Nanobody variants against a cupin domain protein

The target is a bacterial cupin type-2 domain-containing protein.

Target sequence: MSFQTNIIEATKKNKFFRQVLFTGKKSQLVVMSIKKNGEIGEETHDNVEQILFFLRGEGKAILDGVESPITKGDVVIVTPGTKHNFINTGKGALKVYTVYCPPNHIDGRIHKTKKQADKDKEDEEFGHQVQ

Starting nanobody, numbered sequentially along the chain: QVQLQESGGGLVQAGGSLRLSCAASGRSFSDYVIGWFRQAPGKEREFVAAVLSFGVSTYNADSVKGRFTISRDNAKNTVSLQMNSLKPEDTAVYYCAASPEFSSKASRVDYWGQGTQVTVSS

This is the structural model for those sequences.
């Protein structure tokens, strides 16, 4: 199976908190939209590396308690075991596309809101089982 | 809550083209991944192509890559499958399919259309 997109347009058009676009054997492509005053949420991935590309907006990255500003065009790499969060500090949505290595979310999963994501125990358990 | 109706099937010579259309009715069309599966006689339904709810991301089965193009018009509640360079092995009933999340497995589809026959003669 093949997948093709324009990642800039897919990220701009995505209004969901999280949408899994493609799950490969070794990587997973996901788009996110973080509403004003929102956040991705504090978490740690023991066995997953995550690369975040910030397409639009302004925010703050918190990596093992260390804060850094985020702006359009920034890339952040979260290595396995790093406690991390990303907070939207801007006036509009924080638009992100991200790659997990290996896959961290259930294939095709959509979370329309952060609240829906926080309640999704099946997806949370999937991520915790990644080796 | 979603009703799907396919159209555009028919008989075509090998190497020819057809355009299938899927008209959807019901609430929240834009919340669904829409795709196509096909079933040849004596075989299981197999995935063909799908397009995500915002219309920019597409999936294609390897057997149709480069020949079939899926597109979506949320204003008209339609999904189209342009089929080019058709081969006799593309002969099947083509089903429009809808689900909230993408899957290439027929068992994960929430809603099916009635099907439209495509016959490719050699």

All structures and effects reported here come from computational prediction, not from measurement.

1. The change L52->G removes a CDR2 side chain that only grazes target Q19 and L21. The predicted effect is negative, and the starting design remains the current lead. The variant cannot be placed reliably on the target, so its contacts are unknown. Glycine may leave a gap or make the loop too flexible.

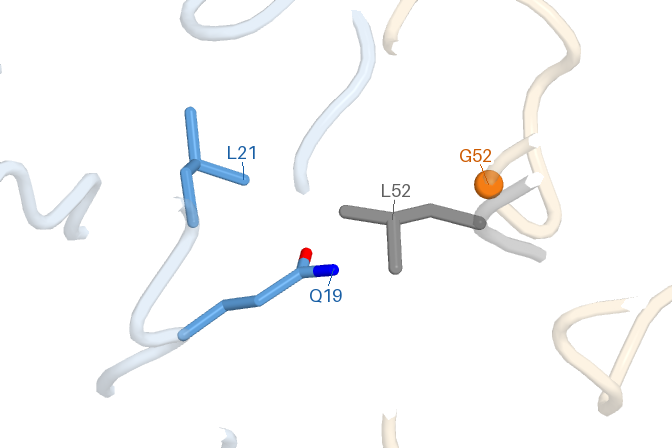
L52->G near target Q19 and L21, with the old side chain in gray, the new residue in orange and target residues in blue. Throughout, dashed lines are the polar contacts of just the one model drawn; the text goes by what most predictions agree on, which may be fewer bonds.

2. In CDR3, E101->Q alters a residue that rests against target G108 and R109, forms a salt bridge with R109 and hydrogen-bonds to the I110 backbone. The variant comes out behind in the prediction. Its binding geometry is uncertain, but glutamine keeps roughly the shape of glutamate, which suggests that the negative charge matters.

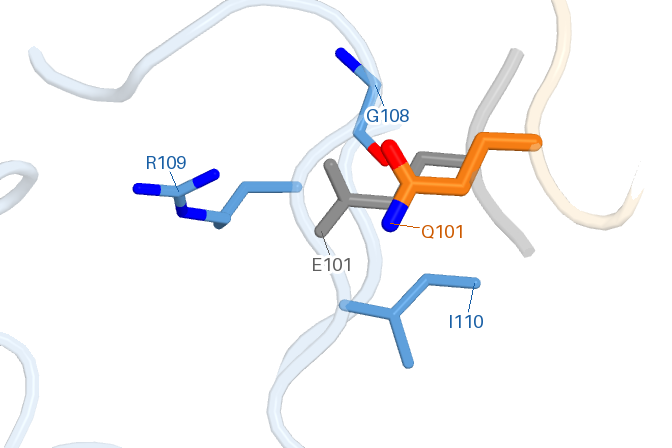
E101->Q beside target G108, R109 and I110.

3. This variant combines F54->D in CDR2 with P100->S in CDR3. F54 lies against target K13 and N14, while P100 just reaches target I110. The modelled interaction gets much weaker. There is no dependable structure to inspect, and this result alone cannot assign the loss to either change.

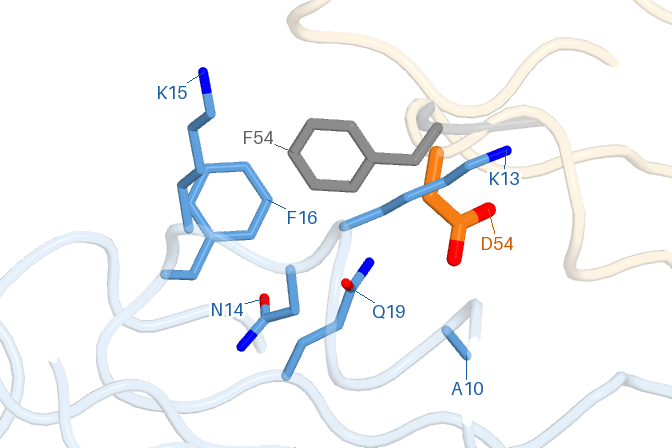
F54->D overlaid on the earlier design's pose, near target A10, K13, N14 and K15.

4. D31->W and Y59->D are made together. D31, in CDR1, forms a salt bridge with target K112. Y59, in CDR2, contacts target M1, F3 and L21 and hydrogen-bonds to the L21 backbone. The pair is strongly disfavored by the calculation, and its contacts are unresolved. Losing the charge pair, putting a carboxylate in a hydrophobic patch, or both could be responsible.

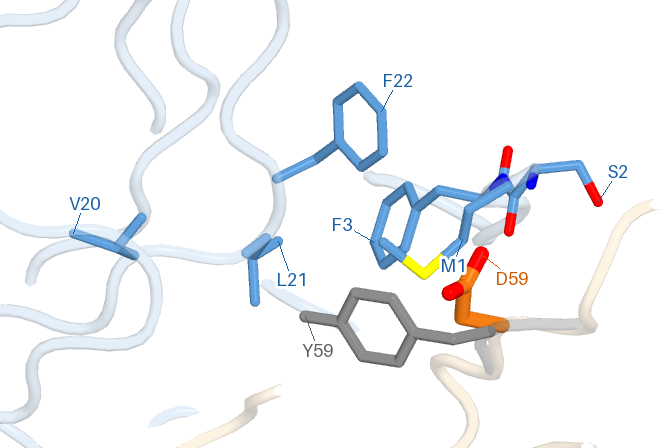
Y59->D overlaid on the earlier design's pose, among target M1, F3, L21 and F22.

5. V56->S accompanies E101->L. V56, in CDR2, sits against target A10, and E101 pairs with target R109. The predicted effect is strongly negative. No trustworthy placement emerges, though a lost nonpolar contact and a lost salt bridge are both plausible costs.

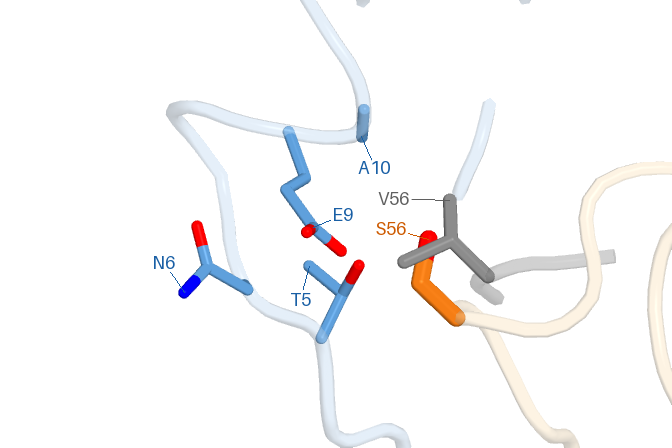
V56->S near target T5, N6, E9 and A10.

6. V56->Y puts an aromatic ring in place of the valine that touches target A10. This is computed to be unfavorable. The ring's position is uncertain, but A10 belongs to a helix, which may leave little room for a larger neighbor.

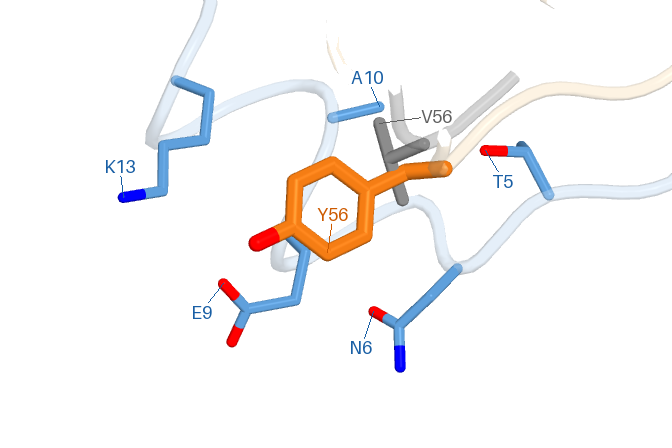
V56->Y near target E9, A10 and K13.

7. L52->N is paired with E101->L, replacing the leucine at the edge of target Q19 and L21 and the glutamate that engages target G108 through I110. The modelled interaction gets weaker, with no clear binding arrangement. A need for charge at binder position 101 would fit variant 2, although the polar residue at 52 may also contribute.

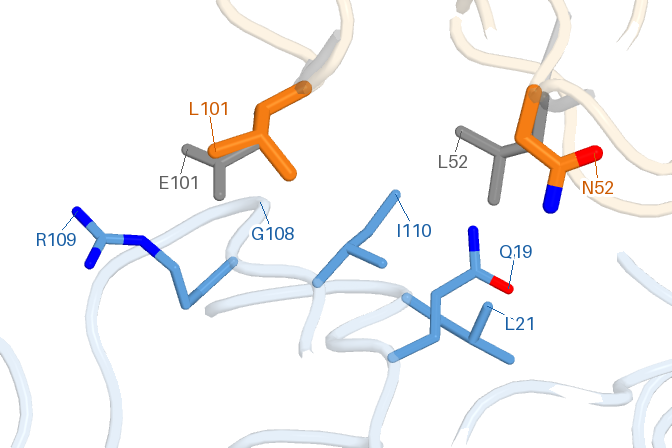
E101->L and L52->N overlaid on the earlier design's pose, with target Q19, L21, R109 and I110.

8. S57->N enlarges a CDR2 residue that leans on target F3 and hydrogen-bonds to target T5. The calculation disfavors it. New contacts cannot be read with confidence. Asparagine can also form hydrogen bonds, so its extra bulk or different geometry is the likelier difficulty.

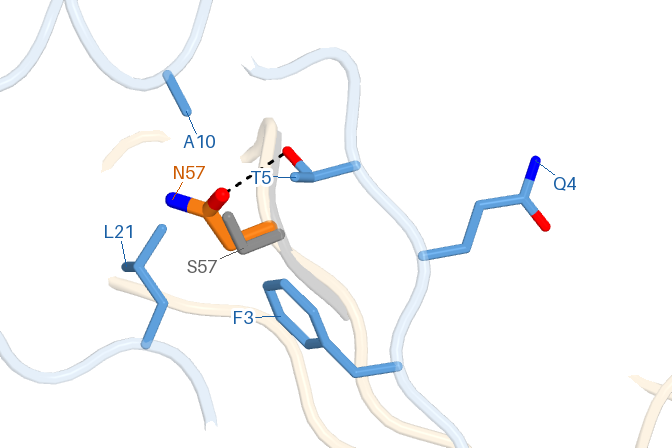
S57->N beside target F3, Q4 and T5.

9. L52->R brings a long, positive side chain to the position that skims target Q19 and L21. In the prediction it falls behind the current lead. The complex is poorly defined, but a charged group may be a poor partner for hydrophobic target L21.

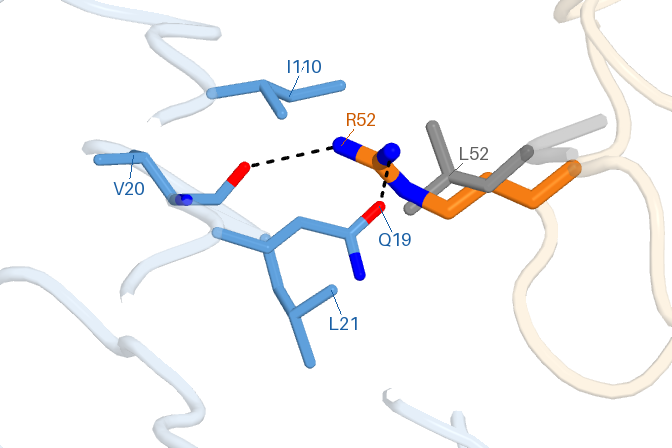
L52->R near target Q19, V20, L21 and I110.

10. S53->W replaces a CDR2 serine in marginal contact with target F16. The predicted effect is negative, so the starting design is still the current lead. No reliable placement shows the two rings meeting, and tryptophan may simply be too large here.

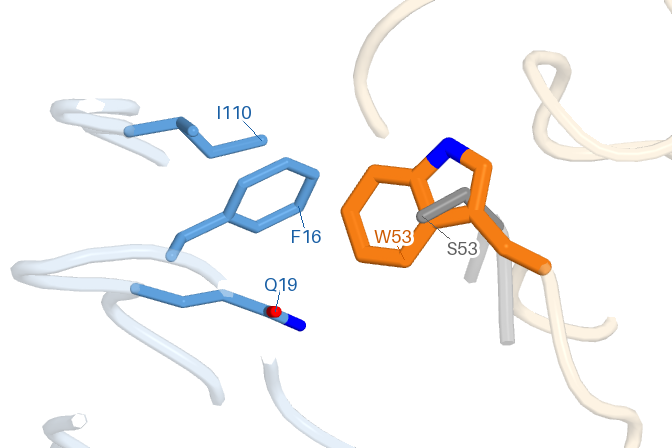
S53->W near target F16, Q19 and I110.

11. F54->D is made alone, removing the ring that lies against target K13 and N14. The variant comes out far ahead in the prediction and becomes the current lead. D54 contacts target A10, while binder D31 gains a salt bridge with target K15 and binder L52 settles against target L21. A small acidic residue may suit this lysine-bearing surface and let the loop sit closer, although D54 forms no salt bridge itself. The contrast with variant 3 implies that adding P100->S is costly in that setting.

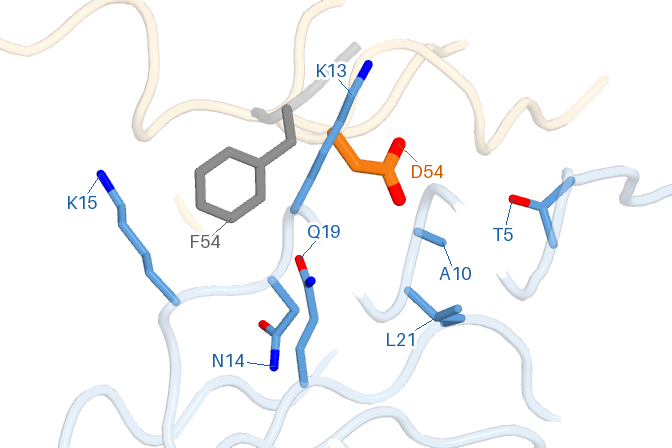
F54->D with target A10, K13, N14, K15 and L21.

12. With D54 carried forward, T58->E and F102->L are added. T58, in CDR2, shares a backbone hydrogen bond with target Q4, and F102, in CDR3, rests on target M1. The combination is computed to be unfavorable. E58 keeps the backbone bond, but L102 leaves M1 and only brushes target L21 and G108. Packing against L21 also passes from binder L52 to Y59. The lost aromatic contact is a possible cause, though neither change is isolated.

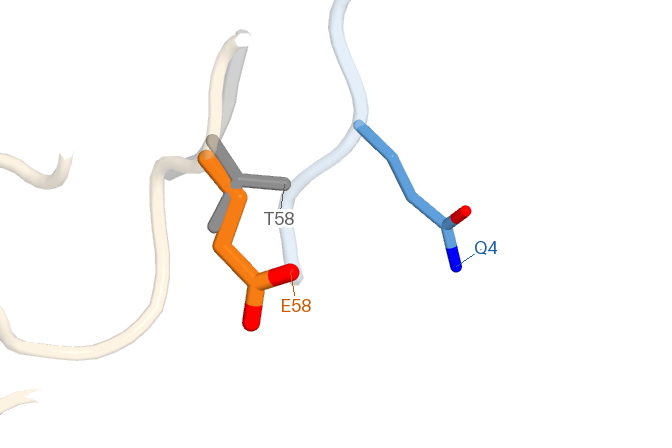
T58->E beside target Q4.

13. V56->W replaces a valine that now contacts both E9 and A10 of the target. The modelled interaction gets much weaker, and the binder has no well-defined position. Together with the tyrosine result, this suggests that large rings fit poorly against the helix.

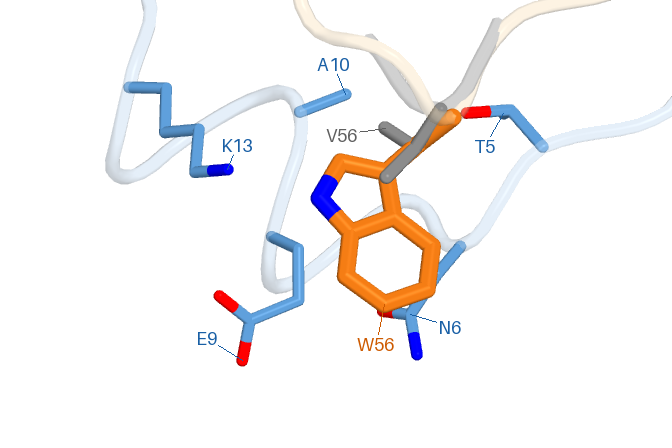
V56->W near target N6, E9, A10 and K13.

14. D54->I comes with Y59->L. In the current lead, D54 touches target A10, while Y59 contacts target M1, F3 and F22 and hydrogen-bonds to the L21 backbone. The calculation strongly disfavors this variant. I54 reaches target A10, K13, N14 and Q19, and L59 keeps the hydrophobic partners but loses the hydrogen bond. The broader contact apparently cannot offset the missing charge, the missing tyrosine, or both.

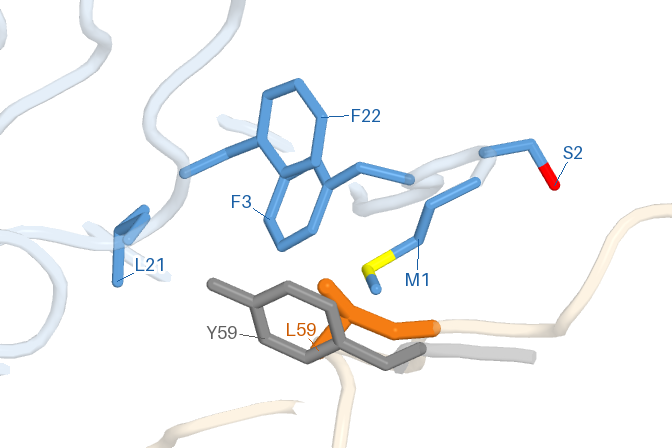
Y59->L among target M1, F3, L21 and F22.

15. T58->L is combined with P100->S. T58 bonds through its backbone to target Q4, and P100 lightly touches target I110. The predicted effect is positive, and both changes join D54 in the current lead. L58 and S100 make the same contacts as their predecessors, so the contacts do not explain the gain. Given variant 3, the effect of S100 may depend on context, or L58 may outweigh its cost.

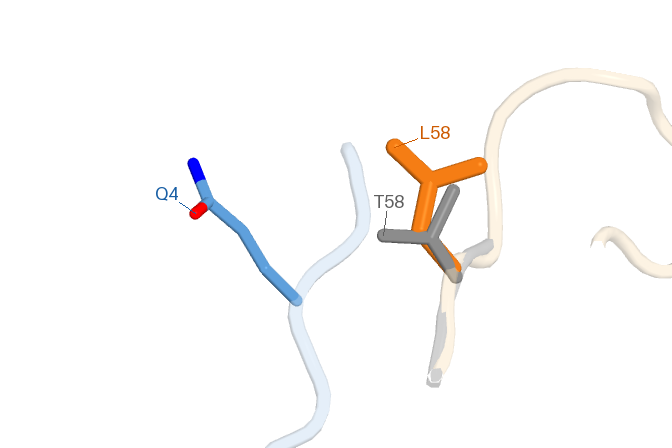
T58->L beside target Q4.

16. S57->H introduces a ring where serine meets target F3 and hydrogen-bonds to target T5. The variant comes out far behind in the prediction and is not kept. Its contacts are uncertain, but as with asparagine, crowding is a reasonable explanation.

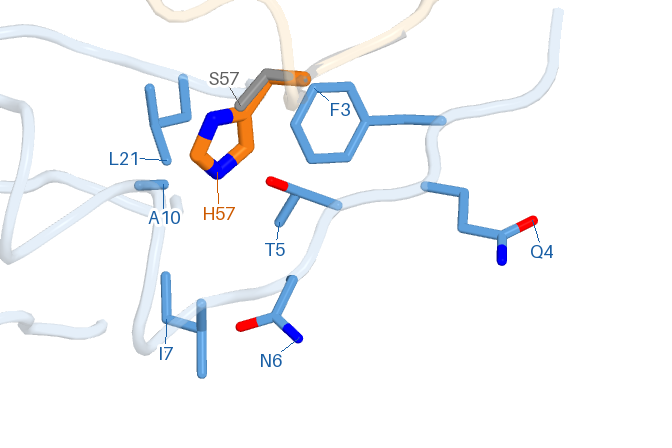
S57->H overlaid on the earlier design's pose, near target F3, Q4, T5 and A10.

The best design overall is variant 15, carrying F54->D, T58->L and P100->S. It comes out far ahead of the start in the prediction, and its interface is modelled with moderate confidence.

Final sequence: QVQLQESGGGLVQAGGSLRLSCAASGRSFSDYVIGWFRQAPGKEREFVAAVLSDGVSLYNADSVKGRFTISRDNAKNTVSLQMNSLKPEDTAVYYCAASSEFSSKASRVDYWGQGTQVTVSS

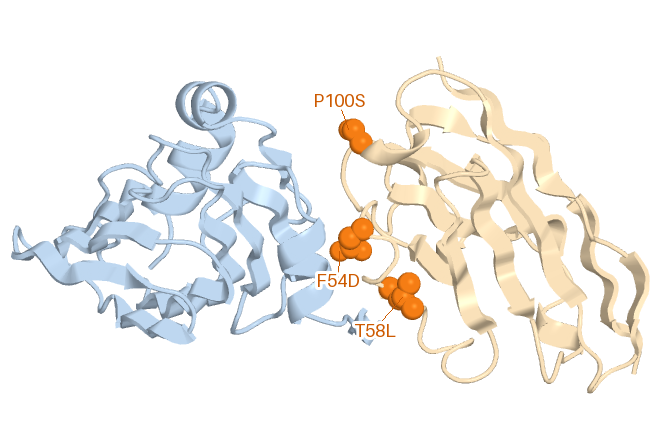
The whole final complex, with the target in pale blue, the binder in pale orange and the side chains that differ from the start as orange spheres.

Against this target, the predictions favor a binder whose CDR2 and adjoining framework run along the target's first residues. Binder L58 and N60 pair through their backbones with target Q4 and S2, while binder F47, Y59 and F102 gather around target M1. Tyrosine appears to suit position 59 because it offers both hydrophobic packing and a hydrogen bond. Nearby in the binder, the preferred residues are a small acid at 54, leucine at 52, compact valine at 56 and small serines at 53 and 57. Leucine at 58 and serine at 100 are supported only as a pair.

Acidic binder residues E101 and D31 meet target R109 and K15, with the clearer evidence for keeping the charge at 101. The predictions argue against large rings at binder positions 53 and 56, bulkier polar residues at 57, glycine or arginine at 52, and phenylalanine in place of aspartate at 54.